The starting design is an antibody Fv that sits against a mostly helical surface, and an adjoining loop, of a DndE family protein from Methanomethylophilus alvi. All structures and outcomes here are computed predictions, plausible but untested by experiment.

Target: MIDTMSSKLKLSKVATQQVDALSKVLGLKRNIICRIALGMSVNLENPPNDEKDTSGQEFNQSTIVGVDEMILTALIANQYKCRIDPDKFFSTYVRLEIVRGLDLMYKIYMRINSPTEFMKEICKLA

Starting design: VH: QVQLQQPGAELVKPGASVKLSCKASGYTFTDYSMHWVKQRPGRGLEWIGRINAGFNYIAYNEKFKSKATLQVDKPSSTAYMQLSSLTSEDSAVYYCARGSETYPISLAYWGQGTTLTVSS VL: QAVVTQESALTTSPGETVTLTCRSSTGAVTDNNFANWVQEKPDHLFTGLIGGTSDRTPGVPARFSGSLIGDKAALTITGGQTEDEAIYFCALFIIDTAVFGGGTKLTVL

This is the structural model for those sequences.
Amino acid sequence: MIDTMSSKLKLSKVATQQVDALSKVLGLKRNIICRIALGMSVNLENPPNDEKDTSGQEFNQSTIVGVDEMILTALIANQYKCRIDPDKFFSTYVRLEIVRGLDLMYKIYMRINSPTEFMKEICKLA
Amino acid sequence: QVQLQQPGAELVKPGASVKLSCKASGYTFTDYSMHWVKQRPGRGLEWIGRINAGFNYIAYNEKFKSKATLQVDKPSSTAYMQLSSLTSEDSAVYYCARGSETYPISLAYWGQGTTLTVSS
Amino acid sequence: QAVVTQESALTTSPGETVTLTCRSSTGAVTDNNFANWVQEKPDHLFTGLIGGTSDRTPGVPARFSGSLIGDKAALTITGGQTEDEAIYFCALFIIDTAVFGGGTKLTVL
């Protein structure tokens, strides 16, 4: 039996609004924005805070993670300093990383008024 | 020496459109967001929207989305706001405002405002 | 439909410290709301004091500071002066849009 709930994540309403705004500003698809956000967040030392709102945009694992599940699992486990539940990998752990990463991207966008400087700042963090 | 020049007054008839201007000087126009704000007596301030010429992006207050159209003319460093289908509810003072040098999206420097009167 | 709420009026004296607050109906005010503080003096003279919660506009006196206190944004005037008598508006960004509070009339006696 395939666990279809574990292969999907739902963002918060706030994160959904953030990715929608960033998509319009940057001219990139939402899944691309989420991939960038994920990369920025998994490079941080500490795990993201919990986010209980899951009433926003839904994504499938194949559009976000692709073939990198093993690498991402290791990076996330390193932040938590323990193994993570593989049944919750995408629906919970990747979701929280994306929510944090979108928040970081959005704060940079709100402070920087130049596309060139925005991309430089993003590249520093990723 | 940032300056935002706005016409002092505009008088228009109901149902018409008007294009309010905000001519910027003393800075690189595309480095900052330009905000538009409405003030009616006794009703405080309402944010209409902002235009980000550097990102070529516009954000609107949903309330004003069908009323206002924001534009820029980069060669003249002038921001414009067009208001359509004017009614007496549109009579107000309208300000443009620019972000600060350290926080370009903020509401740091304000024009003197244009008093719009919609009257038959 | 976010509503931003400020004290309607406050009174202080020269040399005193006063704090104005800014609350959102949508929840706690955070760094994601990028709070702005704007001063209106007589004859529609507007000056931005603070952006991004705590970033003082260049040229604004150091006695003005912005912060988060509890669930609210705050403007603190340390050692207020008579020329600080004005109306103070906060604006909170909610994603791509901004919402102004009703303004606080500050009287300095």
């Amino acid at each position: 039996m395939i666990d279809t709930m574990s292969s999907k994540l739902k963002l918060s309403k706030v994160a959904t609004q953030q990715v929608d705004a960033l998509s319009k500003v940057l001219g990139l698809k939402r899944n691309i924005i989420c991939r960038i956000a994920l990369g920025m967040s998994v490079n941080l030392e500490n795990p993201p805070n919990d986010e209980k709102d899951t009433s926003g945009q839904e994504f499938n694992q194949s559009t976000i993670v692709g073939v990198d599940e093993m690498i991402l699992t290791a990076l996330i486990a390193n932040q938590y300093k323990c193994r993570i539940d593989p049944d919750k990998f995408f629906s919970t752990y990747v979701r929280l990383e994306i929510v944090r990463g979108l928040d970081l991207m959005y704060k940079i966008y709100m402070r920087i008024n130049s596309p060139t400087e925005f991309m430089k700042e993003i590249c520093k963090l990723a | 020496q940032v300056q935002l020049q706005q016409p002092g007054a505009e008088l228009v008839k109901p149902g018409a459109s008007v294009k309010l201007s905000c001519k910027a000087s003393g800075y690189t126009f595309t480095d900052y967001s330009m905000h538009w704000v409405k003030q009616r007596p006794g009703r405080g301030l309402e944010w209409i929207g902002r235009i980000n010429a550097g990102f070529n992006y516009i954000a609107y207050n949903e309330k004003f989305k069908s009323k206002a159209t924001l534009q820029v003319d980069k060669p003249s460093s002038t921001a414009y706001m067009q208001l359509s289908s004017l009614t007496s509810e549109d009579s107000a003072v309208y300000y443009c405002a620019r972000g600060s040098e350290t926080y370009p999206i903020s509401l740091a420097y304000w024009g003197q405002g244009t008093t719009l009167t919609v009257s038959s | 439909q976010a509503v931003v709420t400020q004290e309607s009026a406050l009174t202080t004296s020269p040399g005193e410290t006063v704090t104005l607050t800014c609350r959102s109906s949508t929840g706690a005010v955070t760094d994601n709301n990028f709070a702005n503080w704007v001063q209106e003096k007589p004859d529609h003279l507007f000056t931005g004091l603070i952006g991004g919660t705590s970033d003082r506009t260049p040229g604004v006196p150091a006695r003005f500071s912005g912060s988060l206190i509890g669930d609210k944004a705050a403007l603190t005037i340390t050692g207020g002066q008579t020329e600080d008598e004005a109306i103070y508006f906060c604006a909170l960004f909610i994603i791509d849009t901004a919402v102004f509070g009703g303004g606080t009339k500050l009287t300095v006696l």

Binder residues carry H: or L: for the heavy or light chain, and target residues have no prefix. Numbering is sequential along each chain.

H:Ser33, H:Asn52 and the backbone of H:Asp31 hydrogen-bond to Asn113 in the target's loop. H:Phe55 lies against Val25, Tyr109, Asn113, Ser114, Pro115 and Phe118, while H:Tyr57 also covers Val25. In CDR-H3, H:Tyr103 and H:Pro104 rest on Arg111, and H:Ile105 on Met110. The light chain meets Met110 through L:Phe34 and L:Phe93, and hydrogen-bonds to Asp103 and Tyr106.

Each step alters the template, meaning the best design so far.

## Step 1: Heavy-chain tyrosines

What does H:Y32R/H:Y57L do in CDR-H1 and CDR-H2?

Result: The variant underperforms the template in silico. H:Arg32, like the tyrosine before it, only grazes Asn113. H:Leu57 leans on Tyr109 instead of Val25. Elsewhere, H:Ser33 loses its hydrogen bond to Asn113 and H:Phe55 its contact with Phe118, suggesting a shifted fit.

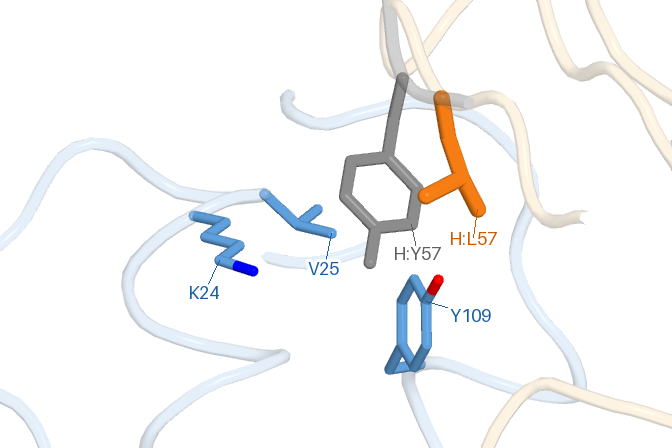
H:Y57L near Lys24, Val25 and Tyr109, with the old side chain gray, the new one orange and target residues blue. In every panel, a dashed line is a polar contact in that particular model; the text goes by what most predictions agree on, which may be fewer bonds.

## Step 2: Glycine and proline

How does H:G54D/H:P104F, in CDR-H2 and CDR-H3, fare?

Result: It underperforms by a wide margin in silico, and its placement on the target is uncertain. H:Gly54 skims Pro115 in the template, and H:Pro104 fits against Arg111 and Asn113. A carboxylate or a bulky ring may be hard to accommodate so near the target's loop.

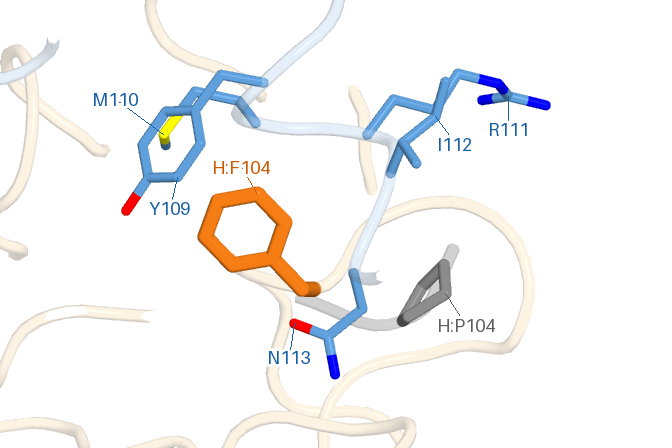
H:P104F overlaid on the template's pose, beside Tyr109 through Asn113.

## Step 3: Larger hydrophobic side chains

What follows from H:S33L/L:D96W, in CDR-H1 and CDR-L3?

Result: In silico the pair greatly underperforms, with no reliable binding geometry. Leucine lacks the hydroxyl through which H:Ser33 bonds to Asn113. Tryptophan adds bulk where L:Asp96 only brushes Tyr106 and Tyr109. Either change could be responsible.

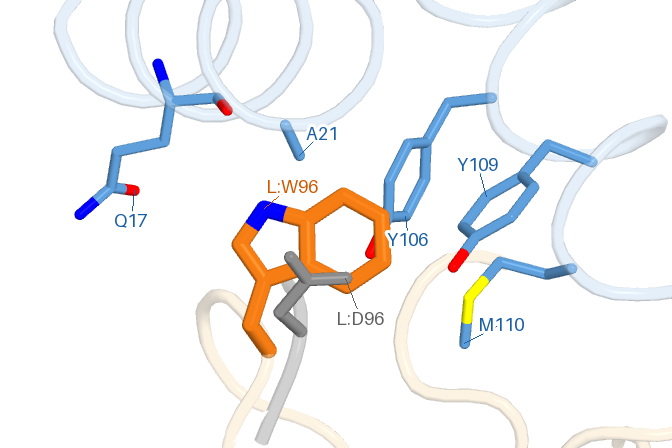
L:D96W overlaid on the template's pose, near Gln17, Tyr106 and Tyr109.

## Step 4: Within CDR-H2

How does H:R50Y/H:F55I compare with the template?

Result: It underperforms heavily in silico and cannot be placed with confidence. Isoleucine probably cannot span the patch that H:Phe55 covers, including Val25, Tyr109 and Phe118. Replacing H:Arg50 also removes a charge at the fringe of Tyr109 and Met110.

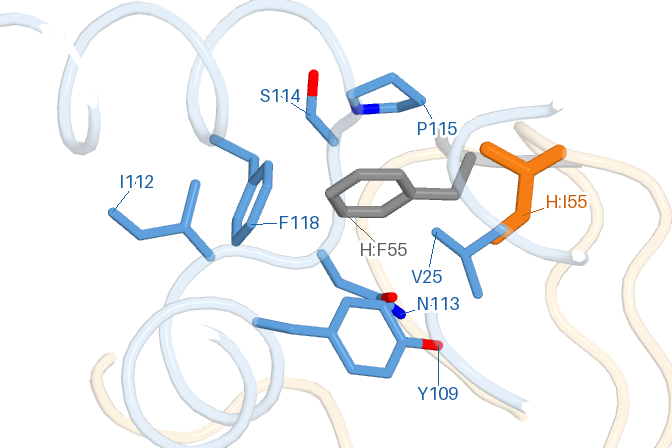
H:F55I among Val25, Tyr109, Pro115 and Phe118.

## Step 5: Light-chain aspartates

What happens with L:D31Y/L:D96R, in CDR-L1 and CDR-L3?

Result: This variant far underperforms in silico, leaving its pose unresolved. L:Asp31 has only glancing contact with Lys107, as L:Asp96 does with Tyr106 and Tyr109, so contacts explain little. A more positive surface might be unwelcome near Lys107.

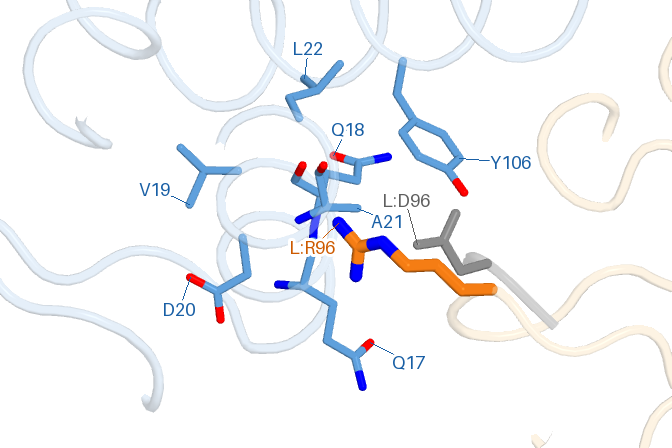
L:D96R overlaid on the template's pose, with Gln17 through Leu22 and Tyr106.

## Step 6: Smaller residues

What is the effect of H:D31S/L:D96G, in CDR-H1 and CDR-L3?

Result: The template greatly outperforms it in silico, and no dependable pose emerges. H:Asp31 bonds to Asn113 through its backbone, which serine could also do, and L:Asp96 is peripheral. The contacts give no clear cause, though glycine may loosen CDR-L3.

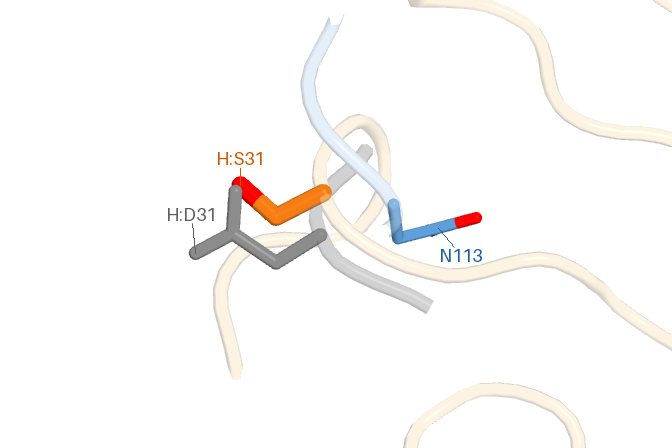
H:D31S overlaid on the template's pose, next to Asn113.

## Step 7: Methionine and phenylalanine

How does H:D31M/H:P104F do?

Result: It underperforms severely in silico, without a trustworthy pose. Both original residues meet the polar Asn113, and both replacements are large and hydrophobic. H:Phe104 recurs from step 2, which suggests crowding, but it is never tested alone.

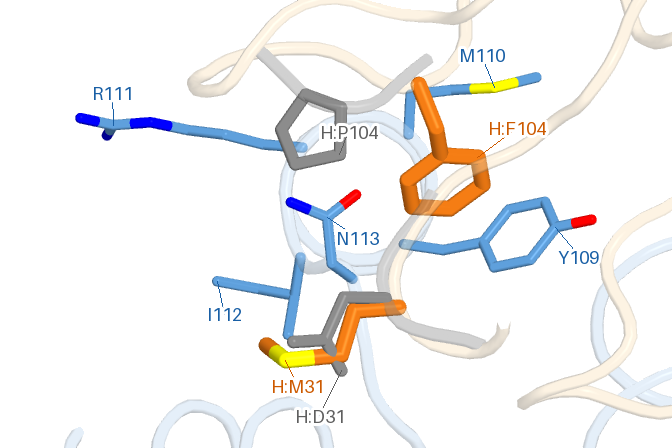
H:D31M/H:P104F beside Tyr109 through Asn113.

## Step 8: Histidine and glycine

What comes of L:N32H/L:I95G, in CDR-L1 and CDR-L3?

Result: The design strongly underperforms in silico, and its position is unclear. In the template, L:Asn32 hydrogen-bonds to Asp103, while L:Ile95 rests on Gln17 and bonds through its backbone to Tyr106. Histidine changes the donor geometry, and glycine removes the packing side chain and may unsettle that backbone.

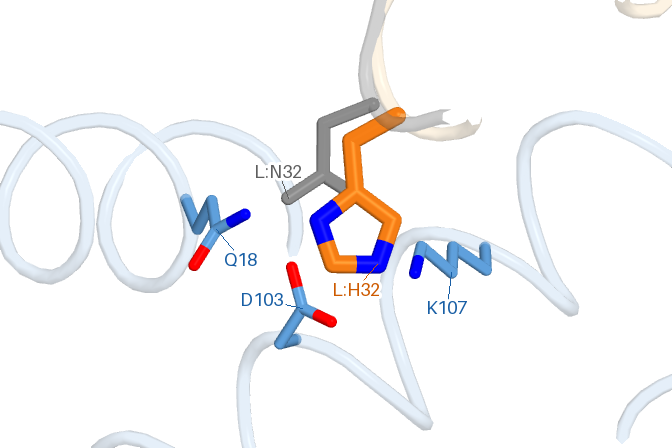
L:N32H overlaid on the template's pose, with Gln18, Asp103 and Lys107.

## Step 9: Asparagine and leucine

Where does H:D31N/L:F34L, in CDR-H1 and CDR-L1, leave the design?

Result: It underperforms by a large margin in silico, with no convincing placement. The ring of L:Phe34 spreads over Tyr106, Lys107 and Met110, a surface that leucine may cover less well. H:Asn31 could keep the backbone bond to Asn113 but gives up a negative charge.

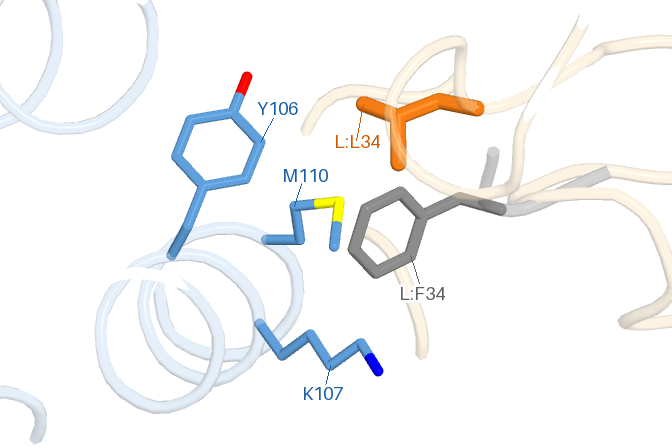
L:F34L against Tyr106, Lys107 and Met110.

## Step 10: Threonine and arginine

What does H:P104T/L:N32R do in CDR-H3 and CDR-L1?

Result: The variant outperforms the template in silico and takes its place. Where proline only rests on Arg111 and Asn113, H:Thr104 forms a backbone-to-backbone hydrogen bond with Arg111. Its side chain bonds to the backbones of both residues and still lies against Asn113. Unlike proline, threonine offers a backbone NH and a hydroxyl, which plausibly suit this loop.

L:Arg32 turns the hydrogen bond with Asp103 into a salt bridge and reaches Val14. Elsewhere, H:Asp31 gains packing and a hydrogen bond with Ser114, and H:Asn52 bonds to the Asn113 backbone. Neither substitution can be credited alone.

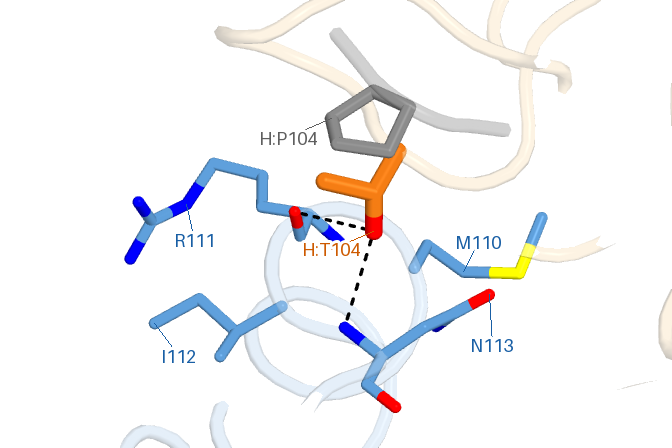
H:P104T beside Met110, Arg111, Ile112 and Asn113.

## Step 11: Shorter side chains

How does the new template respond to H:Y57T/L:I95V, in CDR-H2 and CDR-L3?

Result: In silico the variant greatly underperforms. H:Tyr57 covers Lys24 and Val25, whereas threonine merely grazes Tyr109. L:Val95 keeps isoleucine's packing on Gln17 and Tyr106 and its backbone bond to Tyr106. The lost ring is the likelier cause, though it is not isolated.

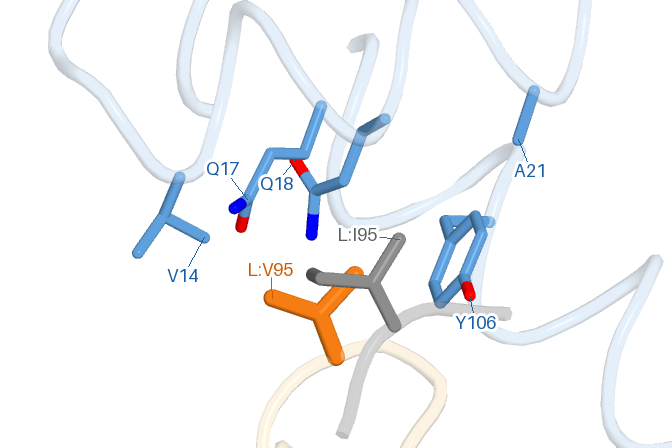
L:I95V near Val14, Gln17 and Tyr106.

## Step 12: Glycine and asparagine

What happens with H:T104G/L:R32N, in CDR-H3 and CDR-L1?

Result: It outperforms by a wide margin in silico and becomes the template. H:Gly104 gives up threonine's side-chain contacts but keeps the backbone bond with Arg111. L:Asn32 trades the salt bridge and Val14 contact for the original hydrogen bond to Asp103. New backbone-to-backbone bonds join H:Ile105 to Met110 and H:Asp31 to Ser114, although H:Asn52 loses packing and a hydrogen bond with Asn113.

Glycine's small size and flexibility may let the main chains settle together. With the light chain restored, H:P104G is the only difference from the start.

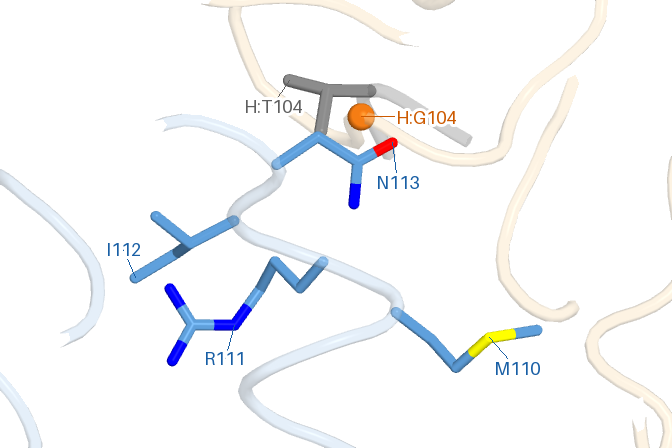
H:T104G beside Met110, Arg111, Ile112 and Asn113.

## Step 13: Branched side chains

How does L:D31V/L:I95T, in CDR-L1 and CDR-L3, fare?

Result: The pair underperforms heavily in silico and yields no reliable pose. Threonine puts a hydroxyl where L:Ile95 presses nonpolar surface against Gln17, though the backbone bond to Tyr106 remains possible. Valine removes the charge of L:Asp31 at the edge of Lys107. Either could matter.

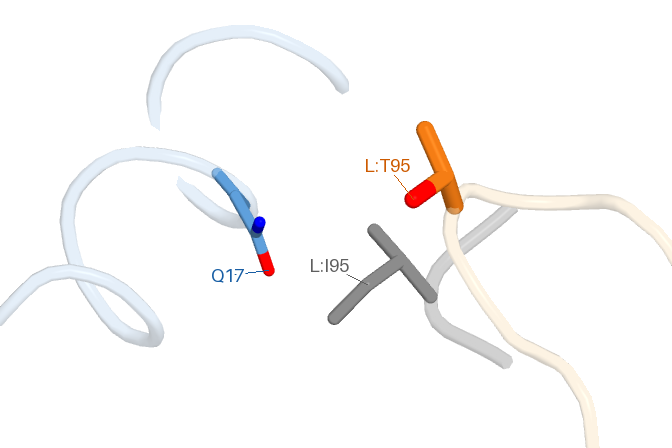
L:I95T next to Gln17.

## Step 14: Lysine and phenylalanine

What follows from H:R50K/L:N32F, in CDR-H2 and CDR-L1?

Result: The template far outperforms this variant in silico, and the variant's pose is uncertain. Phenylalanine cannot reproduce the hydrogen bond from L:Asn32 to Asp103. Lysine keeps the charge of H:Arg50, which only skims Tyr109 and Met110, but might support the neighbouring loops differently.

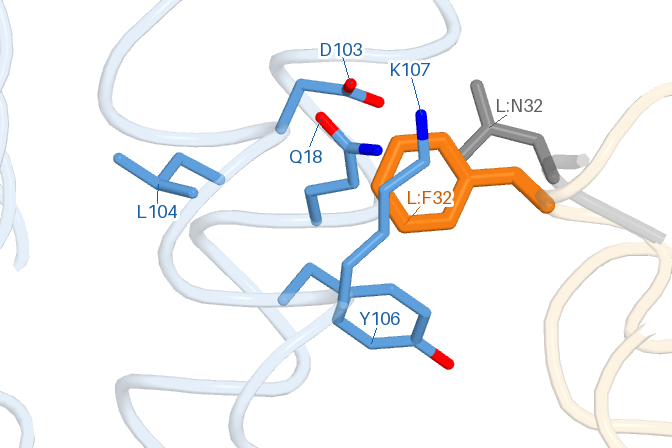
L:N32F overlaid on the template's pose, near Asp103, Tyr106 and Lys107.

## The final design and what the target favors

The best design comes from step 12. It carries H:P104G alone and far outperforms the start in silico, with a confidently predicted interface.

Final design: VH: QVQLQQPGAELVKPGASVKLSCKASGYTFTDYSMHWVKQRPGRGLEWIGRINAGFNYIAYNEKFKSKATLQVDKPSSTAYMQLSSLTSEDSAVYYCARGSETYGISLAYWGQGTTLTVSS VL: QAVVTQESALTTSPGETVTLTCRSSTGAVTDNNFANWVQEKPDHLFTGLIGGTSDRTPGVPARFSGSLIGDKAALTITGGQTEDEAIYFCALFIIDTAVFGGGTKLTVL

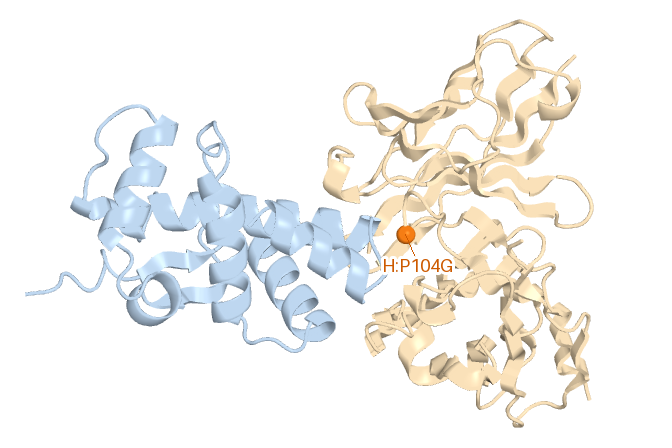
The final complex, with the target pale blue, the binder pale orange and the H:P104G site marked by orange spheres.

The predictions favor main-chain hydrogen bonds to Met110, Arg111 and Ser114, made by H:Ile105, H:Gly104 and H:Asp31. Glycine is the residue at H:104 in the best design, threonine appears compatible, and both variants with phenylalanine there fare poorly.

Around this core, the modelled interface uses small polar side chains at H:Ser33 and H:Asn52 for Asn113, and an asparagine or arginine at L:32 for Asp103. Aromatic rings supply the broad packing: H:Phe55 and H:Tyr57 around Val25, H:Tyr103 on Arg111, and L:Phe34 and L:Phe93 around Met110. L:Ile95 adds aliphatic contact with Gln17.

Because every step pairs substitutions, the cautions are tentative. The predictions argue against replacing the rings at H:55, H:57 and L:34, removing the aspartates at L:31 and L:96, or adding bulky hydrophobic side chains beside Asn113.